# Design review: a minibinder against a HicA family toxin

Target, a bacterial addiction module toxin of the HicA family: MGQGFYRQIVEALKAAGCEYRRQGKGDHEIWYSPITSRTFTVDKGTLSRHTANAVMKQAGVDIHF

Starting design, an 80-residue minibinder: MKKKKKKSGASITPEEAAEILKTMEKTNQILIDFMAEEMAAAPAAGASPEEIAARRRRIEETYAQRQAENEELYQELAKD

Computed backbone of the complex, before any changes:
Amino acid sequence: MGQGFYRQIVEALKAAGCEYRRQGKGDHEIWYSPITSRTFTVDKGTLSRHTANAVMKQAGVDIHF
Amino acid sequence: MKKKKKKSGASITPEEAAEILKTMEKTNQILIDFMAEEMAAAPAAGASPEEIAARRRRIEETYAQRQAENEELYQELAKD
Repeated sequence: MGQGFYRQIVEALKAAGCEYRRQGKGDHEIWYSPITSRTFTVDKGTLSRHTANAVMKQAGVDIHF
Repeated sequence: MKKKKKKSGASITPEEAAEILKTMEKTNQILIDFMAEEMAAAPAAGASPEEIAARRRRIEETYAQRQAENEELYQELAKD
């Protein structure tokens, strides 16, 4: 199911000032965080809270699913 | 109605842990492949040799950083 944590991740990323950069391979998107100065990947099909939490950490967003 | 409900989200089977790590490895590899594709296109876009070297270094740094982060994730999943 492609609606697990994606919406929550995107809402959190946008609220923190992260930026969508472009489409990656498959259902992956390339994002940037000004907090960590890091480029990272978001999978639209994220189903695990542990994966979602790892993405938040890469972005430097203090949210825990 | 269920008779018993799991109370903790920290209940991770070995299969779930392996799938989480595999997913993160795939996500990291997609990022690295994307960066490599951009570097390969950079000469045609007018990038100098210095810009190309900087992109290569950034790819190497990113890969090392993501490997270290996956090791941390593995240790977190093993704590239960």

The site spans a strand surface of the target (R22, K25, H28, I30, R38 to T41, D43) and a neighbouring helical surface (H50, T51, A54, V55, Q58), with S48 in a loop. The binder's first helix lies across both, and its second reaches target R38, T39 and H50. All structures and outcomes here are model predictions, untested by experiment.

Each candidate is compared with the reference, the best design up to that point.

## T27V + E69R

T27V + E69R is inferior to the starting design by the score. In the reference, binder T27 rests against target T41, and binder E69 forms a salt bridge with target R38. The candidate cannot be docked with confidence. Valine removes a hydroxyl and arginine puts a positive charge beside another, so either edit could be responsible.

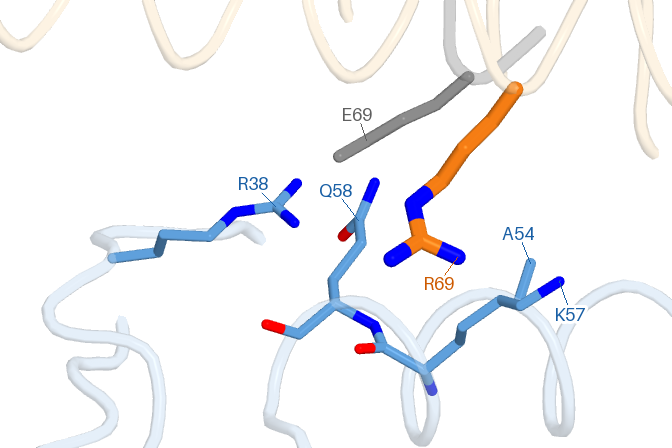
E69R, laid onto the earlier pose, near target R38, A54, K57 and Q58, with the old side chain gray, the new one orange and target residues blue. Throughout, dashed lines are the polar contacts of just the one model drawn; the text counts only contacts that most of the models share.

## K6N

K6N leaves predicted binding about where it was. Position 6 lies in the binder's N-terminal loop, where neither lysine nor asparagine keeps hold of the target. The starting design remains the reference.

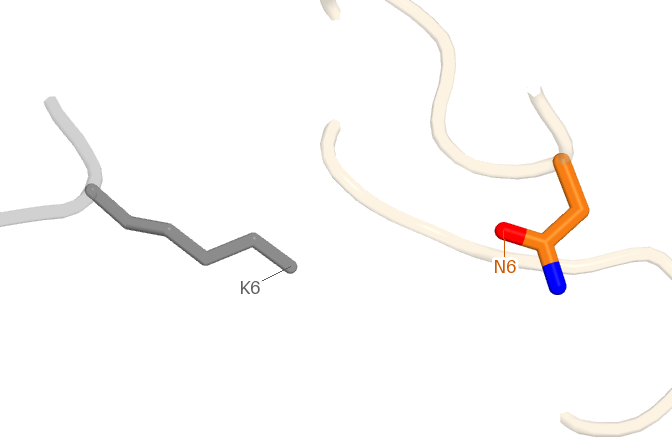
K6N, with the old binder laid onto the new pose and no target residue near enough to draw.

## L31V + F34R

L31V + F34R is less likely to bind, by the model, and is dropped. On the first helix, binder L31 covers target T39 and F40, while binder F34 lies against target R22 and I30. The candidate has no reliable pose. Valine may fall short of the strand, and arginine may be repelled by R22, but their effects cannot be separated.

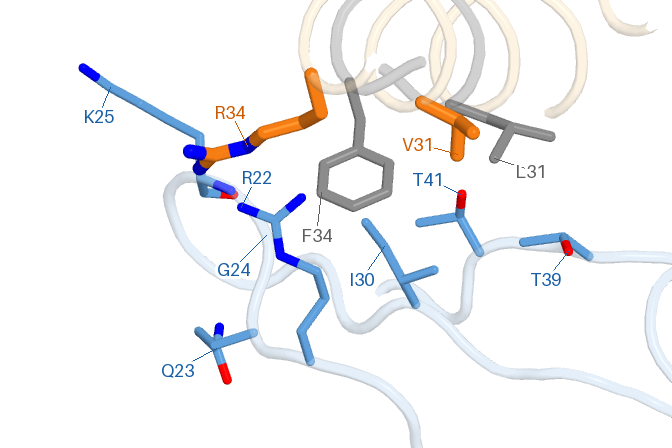
L31V + F34R beside target R22, Q23, G24, K25, I30, T39 and T41.

## A41K

A41K is predicted to be tolerated, with no real gain. Binder A41, on the first helix, has no lasting contact, whereas lysine brings its charge close to target R22. A flexible side chain at the rim can perhaps accommodate that repulsion. The reference is unchanged.

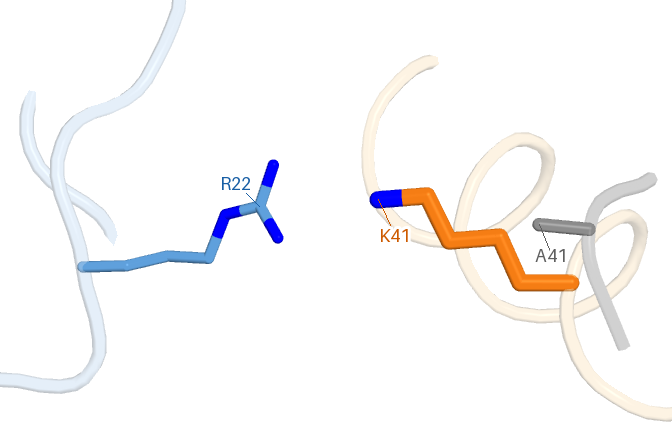
A41K beside target R22.

## T27N

T27N is expected to enhance affinity and becomes the reference. Threonine only packs against target T41. Asparagine keeps that contact and adds a hydrogen bond to target H28 and a backbone hydrogen bond with T41. Binder I30 also settles against T41. The amide reaches farther than threonine's hydroxyl and can both donate and accept hydrogen bonds, which probably suits this polar stretch of strand.

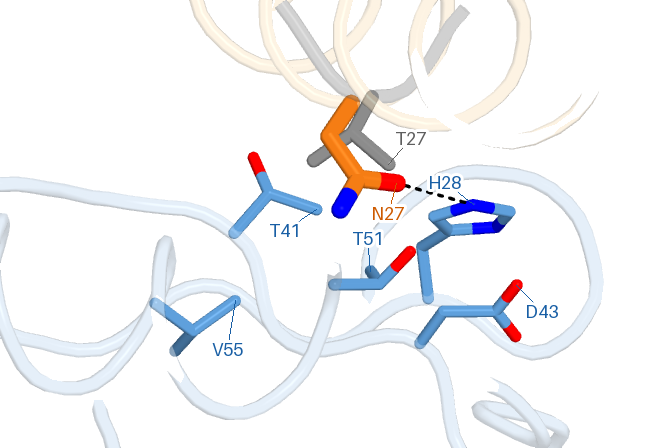
T27N among target H28, T41, D43, T51 and V55.

## K6N with N27 in place

K6N is again neutral by the score. The loop position stays clear of the target with either side chain, and the edit is not kept.

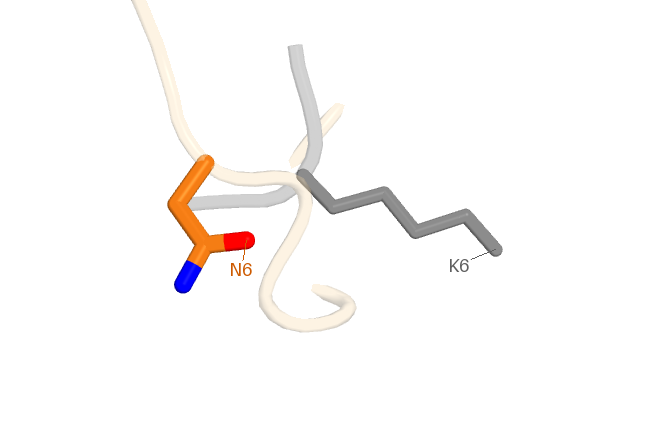
K6N, with the old binder laid onto the new pose and no target residue within drawing range.

## F34L + E69Q

F34L + E69Q is predicted to be damaging, so the reference stands. Leucine still meets target R22 and I30, as phenylalanine does. Glutamine, however, gives up the salt bridge to target R38 and only grazes target Q58. Binder I30 also loses target T41, although binder E38 gains a salt bridge with R22. The missing charge is a plausible cause, but the missing ring may contribute too.

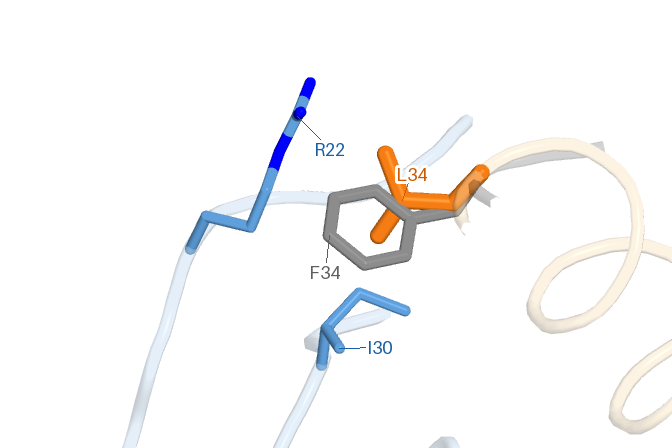
F34L beside target R22 and I30.

## L31K

L31K is far inferior by the score and is discarded. Binder L31 sits against target T39 in the reference, and with lysine the model finds no dependable binding mode. This single edit suggests that the position needs a nonpolar side chain, since a charge enclosed against the strand would have to shed water with no obvious partner to compensate.

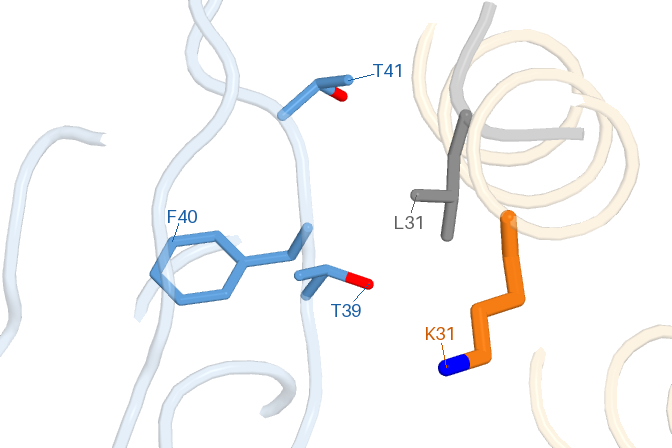
L31K facing target T39, F40 and T41.

## K26S + N27V

K26S + N27V is expected to reduce affinity sharply and is not kept. In the reference, binder K26 leans on target H28, and binder N27 hydrogen-bonds to H28 and T41. The candidate's placement is uncertain. Valine's side chain cannot hydrogen-bond and serine is much shorter than lysine, so both edits may loosen the hold around H28.

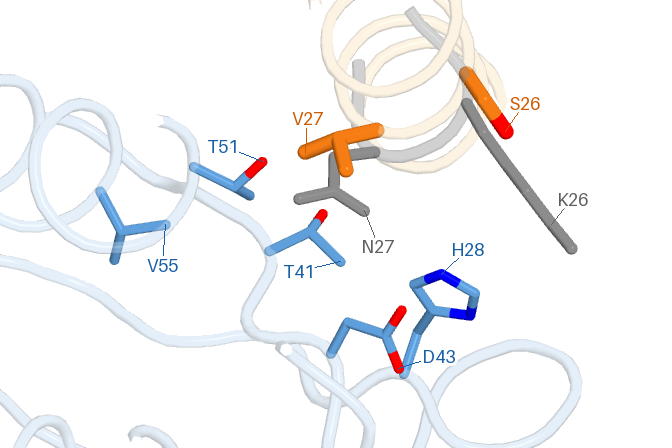
K26S + N27V near target H28, T41, D43, T51 and V55.

## N27W + N28Y

N27W + N28Y is much less likely to bind, by the model, and the reference holds. Binder N27 is hydrogen-bonded to target H28 and T41, while binder N28 just brushes target Q58. With aromatic rings at both positions, no credible pose emerges. Crowding and loss of the N27 amide are likely explanations, though neither edit is isolated.

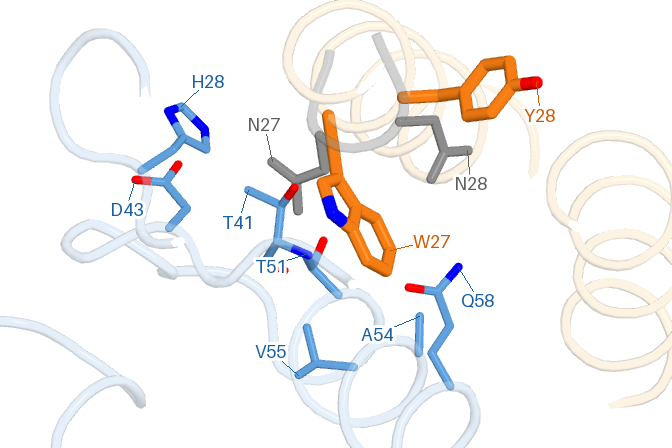
N27W + N28Y among target H28, T41, D43, T51, A54, V55 and Q58.

## E69L

E69L is inferior by the score and is set aside. Leucine cannot replace the salt bridge from the binder's second helix to target R38, and the model no longer settles on a pose. Together with the arginine and glutamine candidates, this points to a need for negative charge at 69. Binder R66 also lies near R38, so the glutamate may help offset their repulsion.

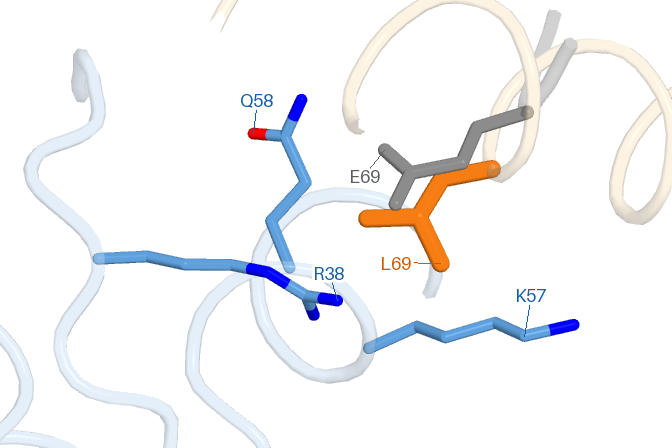
E69L near target R38, K57 and Q58.

## I20V

I20V is predicted to be advantageous and is carried forward. Both isoleucine and valine pack from the first helix onto target H50, so the contacts do not explain the gain. A side chain one carbon smaller may simply fit more comfortably.

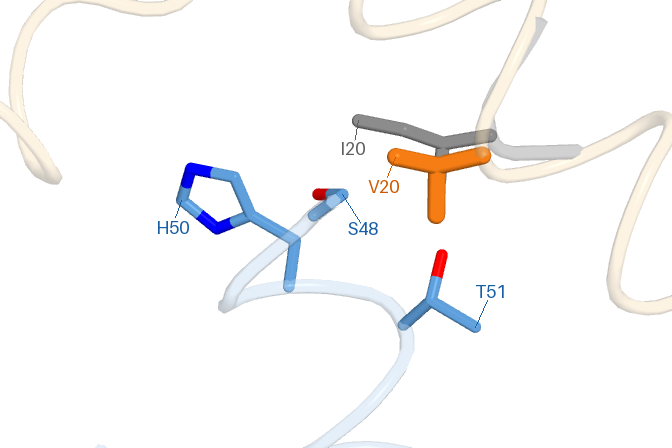
I20V beside target S48, H50 and T51.

## I30A + F34Y

I30A + F34Y is superior by the score and becomes the reference. Binder I30 touches target H28 and T41, whereas alanine keeps only H28. Tyrosine preserves phenylalanine's packing on target R22 and I30, and binder E37 gains a salt bridge with R22. Binder N27 stops packing on T41 but retains its hydrogen bonds, and binder N28 loses a hydrogen bond to target Q58.

Less bulk at 30 may let the helix resettle, and a more polar ring may suit the charged surroundings of R22. Neither edit can be credited alone.

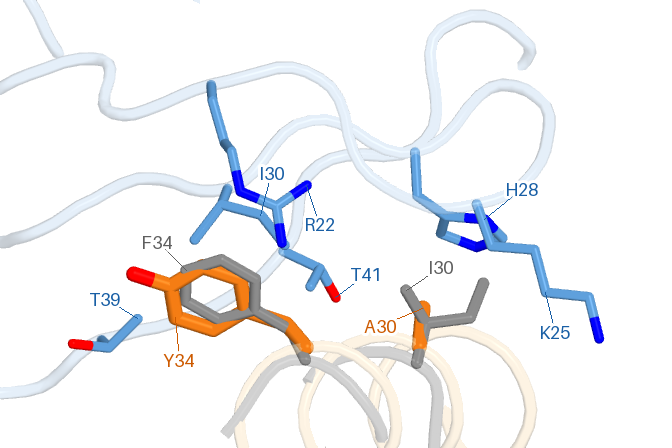
I30A + F34Y against target R22, K25, H28, I30, T39 and T41.

## N27R

N27R is predicted to be severely damaging and is dropped. Asparagine hydrogen-bonds to target H28 and T41, while the arginine candidate has no trustworthy pose. Arginine is also a hydrogen-bond donor, so polarity alone seems insufficient. As the threonine, valine and tryptophan candidates also suggest, the site appears to favor the particular size and geometry of a short amide.

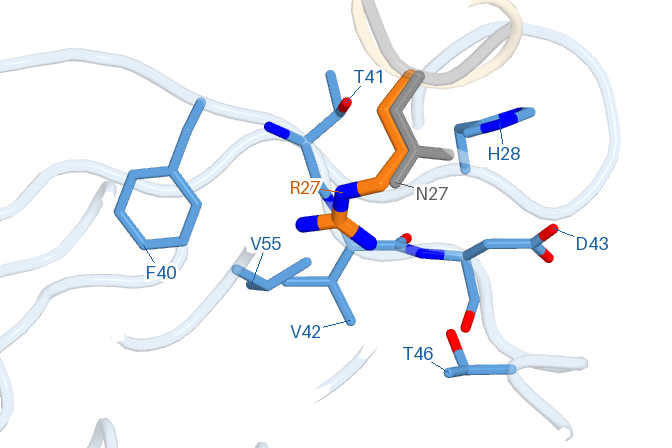
N27R, laid onto the earlier pose, near target H28, F40, T41, V42, D43, T46 and V55.

## K6N + T23D

K6N + T23D is more likely to bind, by the model, and both edits enter the reference. Position 6 still has no steady contact. On the first helix, binder T23 packs against target T51, and aspartate adds a hydrogen bond to that packing. Binder N27 also gains packing on target H28, and binder Y34 on target T39.

Since K6N alone is neutral on earlier references, T23D is the probable source of the gain. A carboxylate is a good acceptor for a threonine hydroxyl.

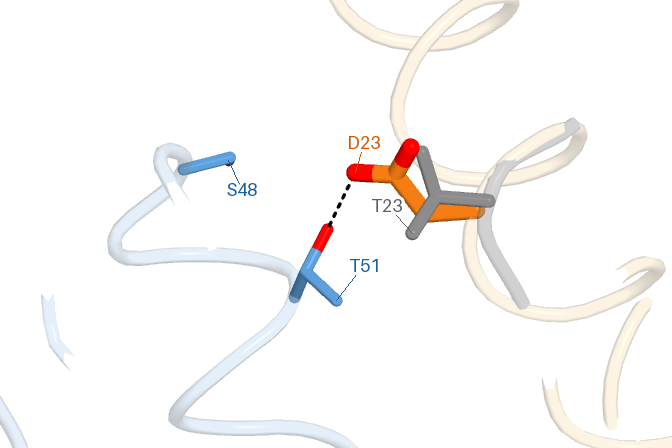
T23D beside target S48 and T51.

## K3P

K3P makes no appreciable difference to the score. Neither lysine nor proline engages the target steadily from this part of the N-terminal loop, and the reference stays as it is.

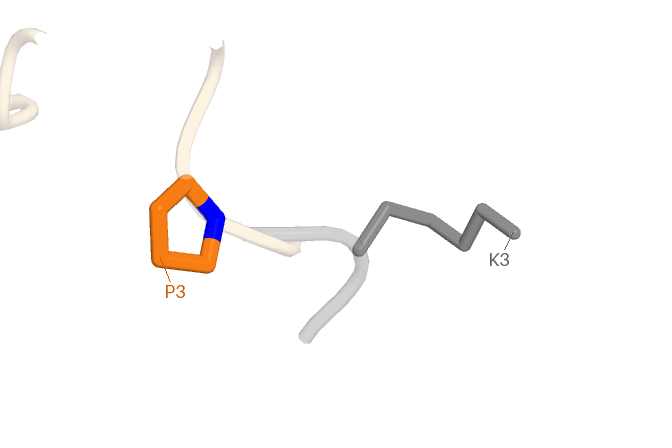
K3P, with the old binder laid onto the new pose and no target residue close enough to show.

## K26L + L31W

K26L + L31W is expected to reduce affinity greatly and is not adopted. Binder K26 has only a glancing contact with target H28 in this reference, while binder L31 packs on target T39. The candidate's binding mode is unresolved. Tryptophan may be too large for the space leucine fills, although a cost from K26L cannot be excluded.

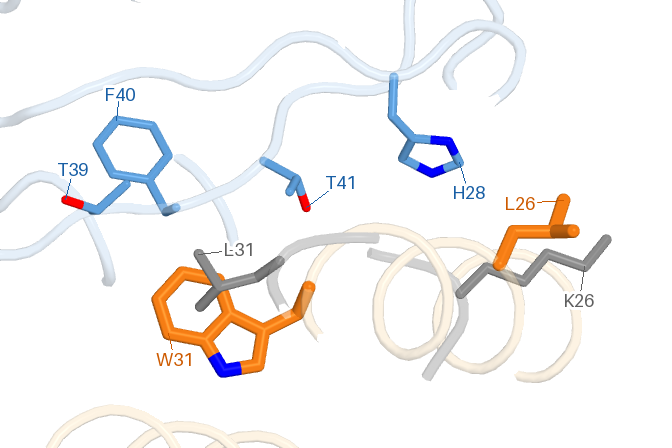
K26L + L31W near target H28, T39, F40 and T41.

## The resulting design

The best design carries K6N + I20V + T23D + T27N + I30A + F34Y. It is far superior to the start by the score, and its interface is predicted with confidence.

Final sequence: MKKKKNKSGASITPEEAAEVLKDMEKNNQALIDYMAEEMAAAPAAGASPEEIAARRRRIEETYAQRQAENEELYQELAKD

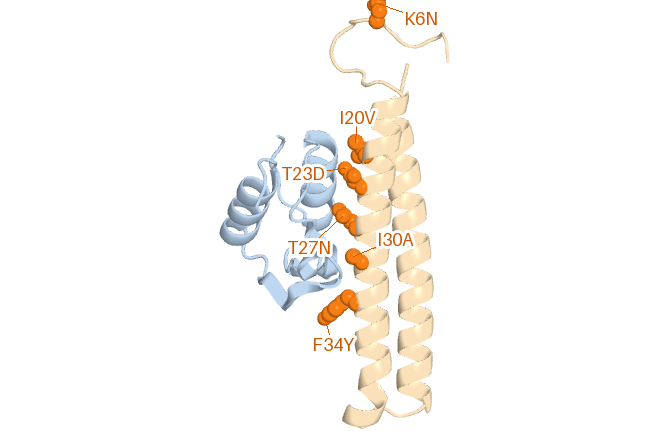
The whole final complex, with the target pale blue, the binder pale orange and the side chains that differ from the start as orange spheres.

## What this target wants from a binder

The predictions favor a helix that combines short polar side chains with modestly sized nonpolar ones. Binder N27 hydrogen-bonds to target H28 and T41, and binder D23 to target T51. Leucine at binder 31 covers target T39. An aromatic ring at 34 lies over target R22, I30 and T39, with tyrosine favored in combination with alanine at 30.

On the target's helical surface, the model prefers valine to isoleucine at binder 20, against H50. Binder I12 and L77 also pack on H50, and binder M24 on target A54, though none of these is varied.

Acidic side chains complement the target's basic residues. Binder E69 pairs with R38, and it has the most direct support because replacing it alone is predicted to be damaging. Binder E37 and E38 pair with R22, and D33 with K25, but these are untested by edits, as is the hydrogen bond from binder R66 to the backbone of target T39.

The predictions argue against long, bulky or nonpolar replacements at 27, a positive charge at 31 and loss of the acid at 69. Paired edits also cast doubt on valine or tryptophan at 31 and arginine or leucine at 34. The edits tried at binder 3, 6 and 41 have little predicted effect on their own.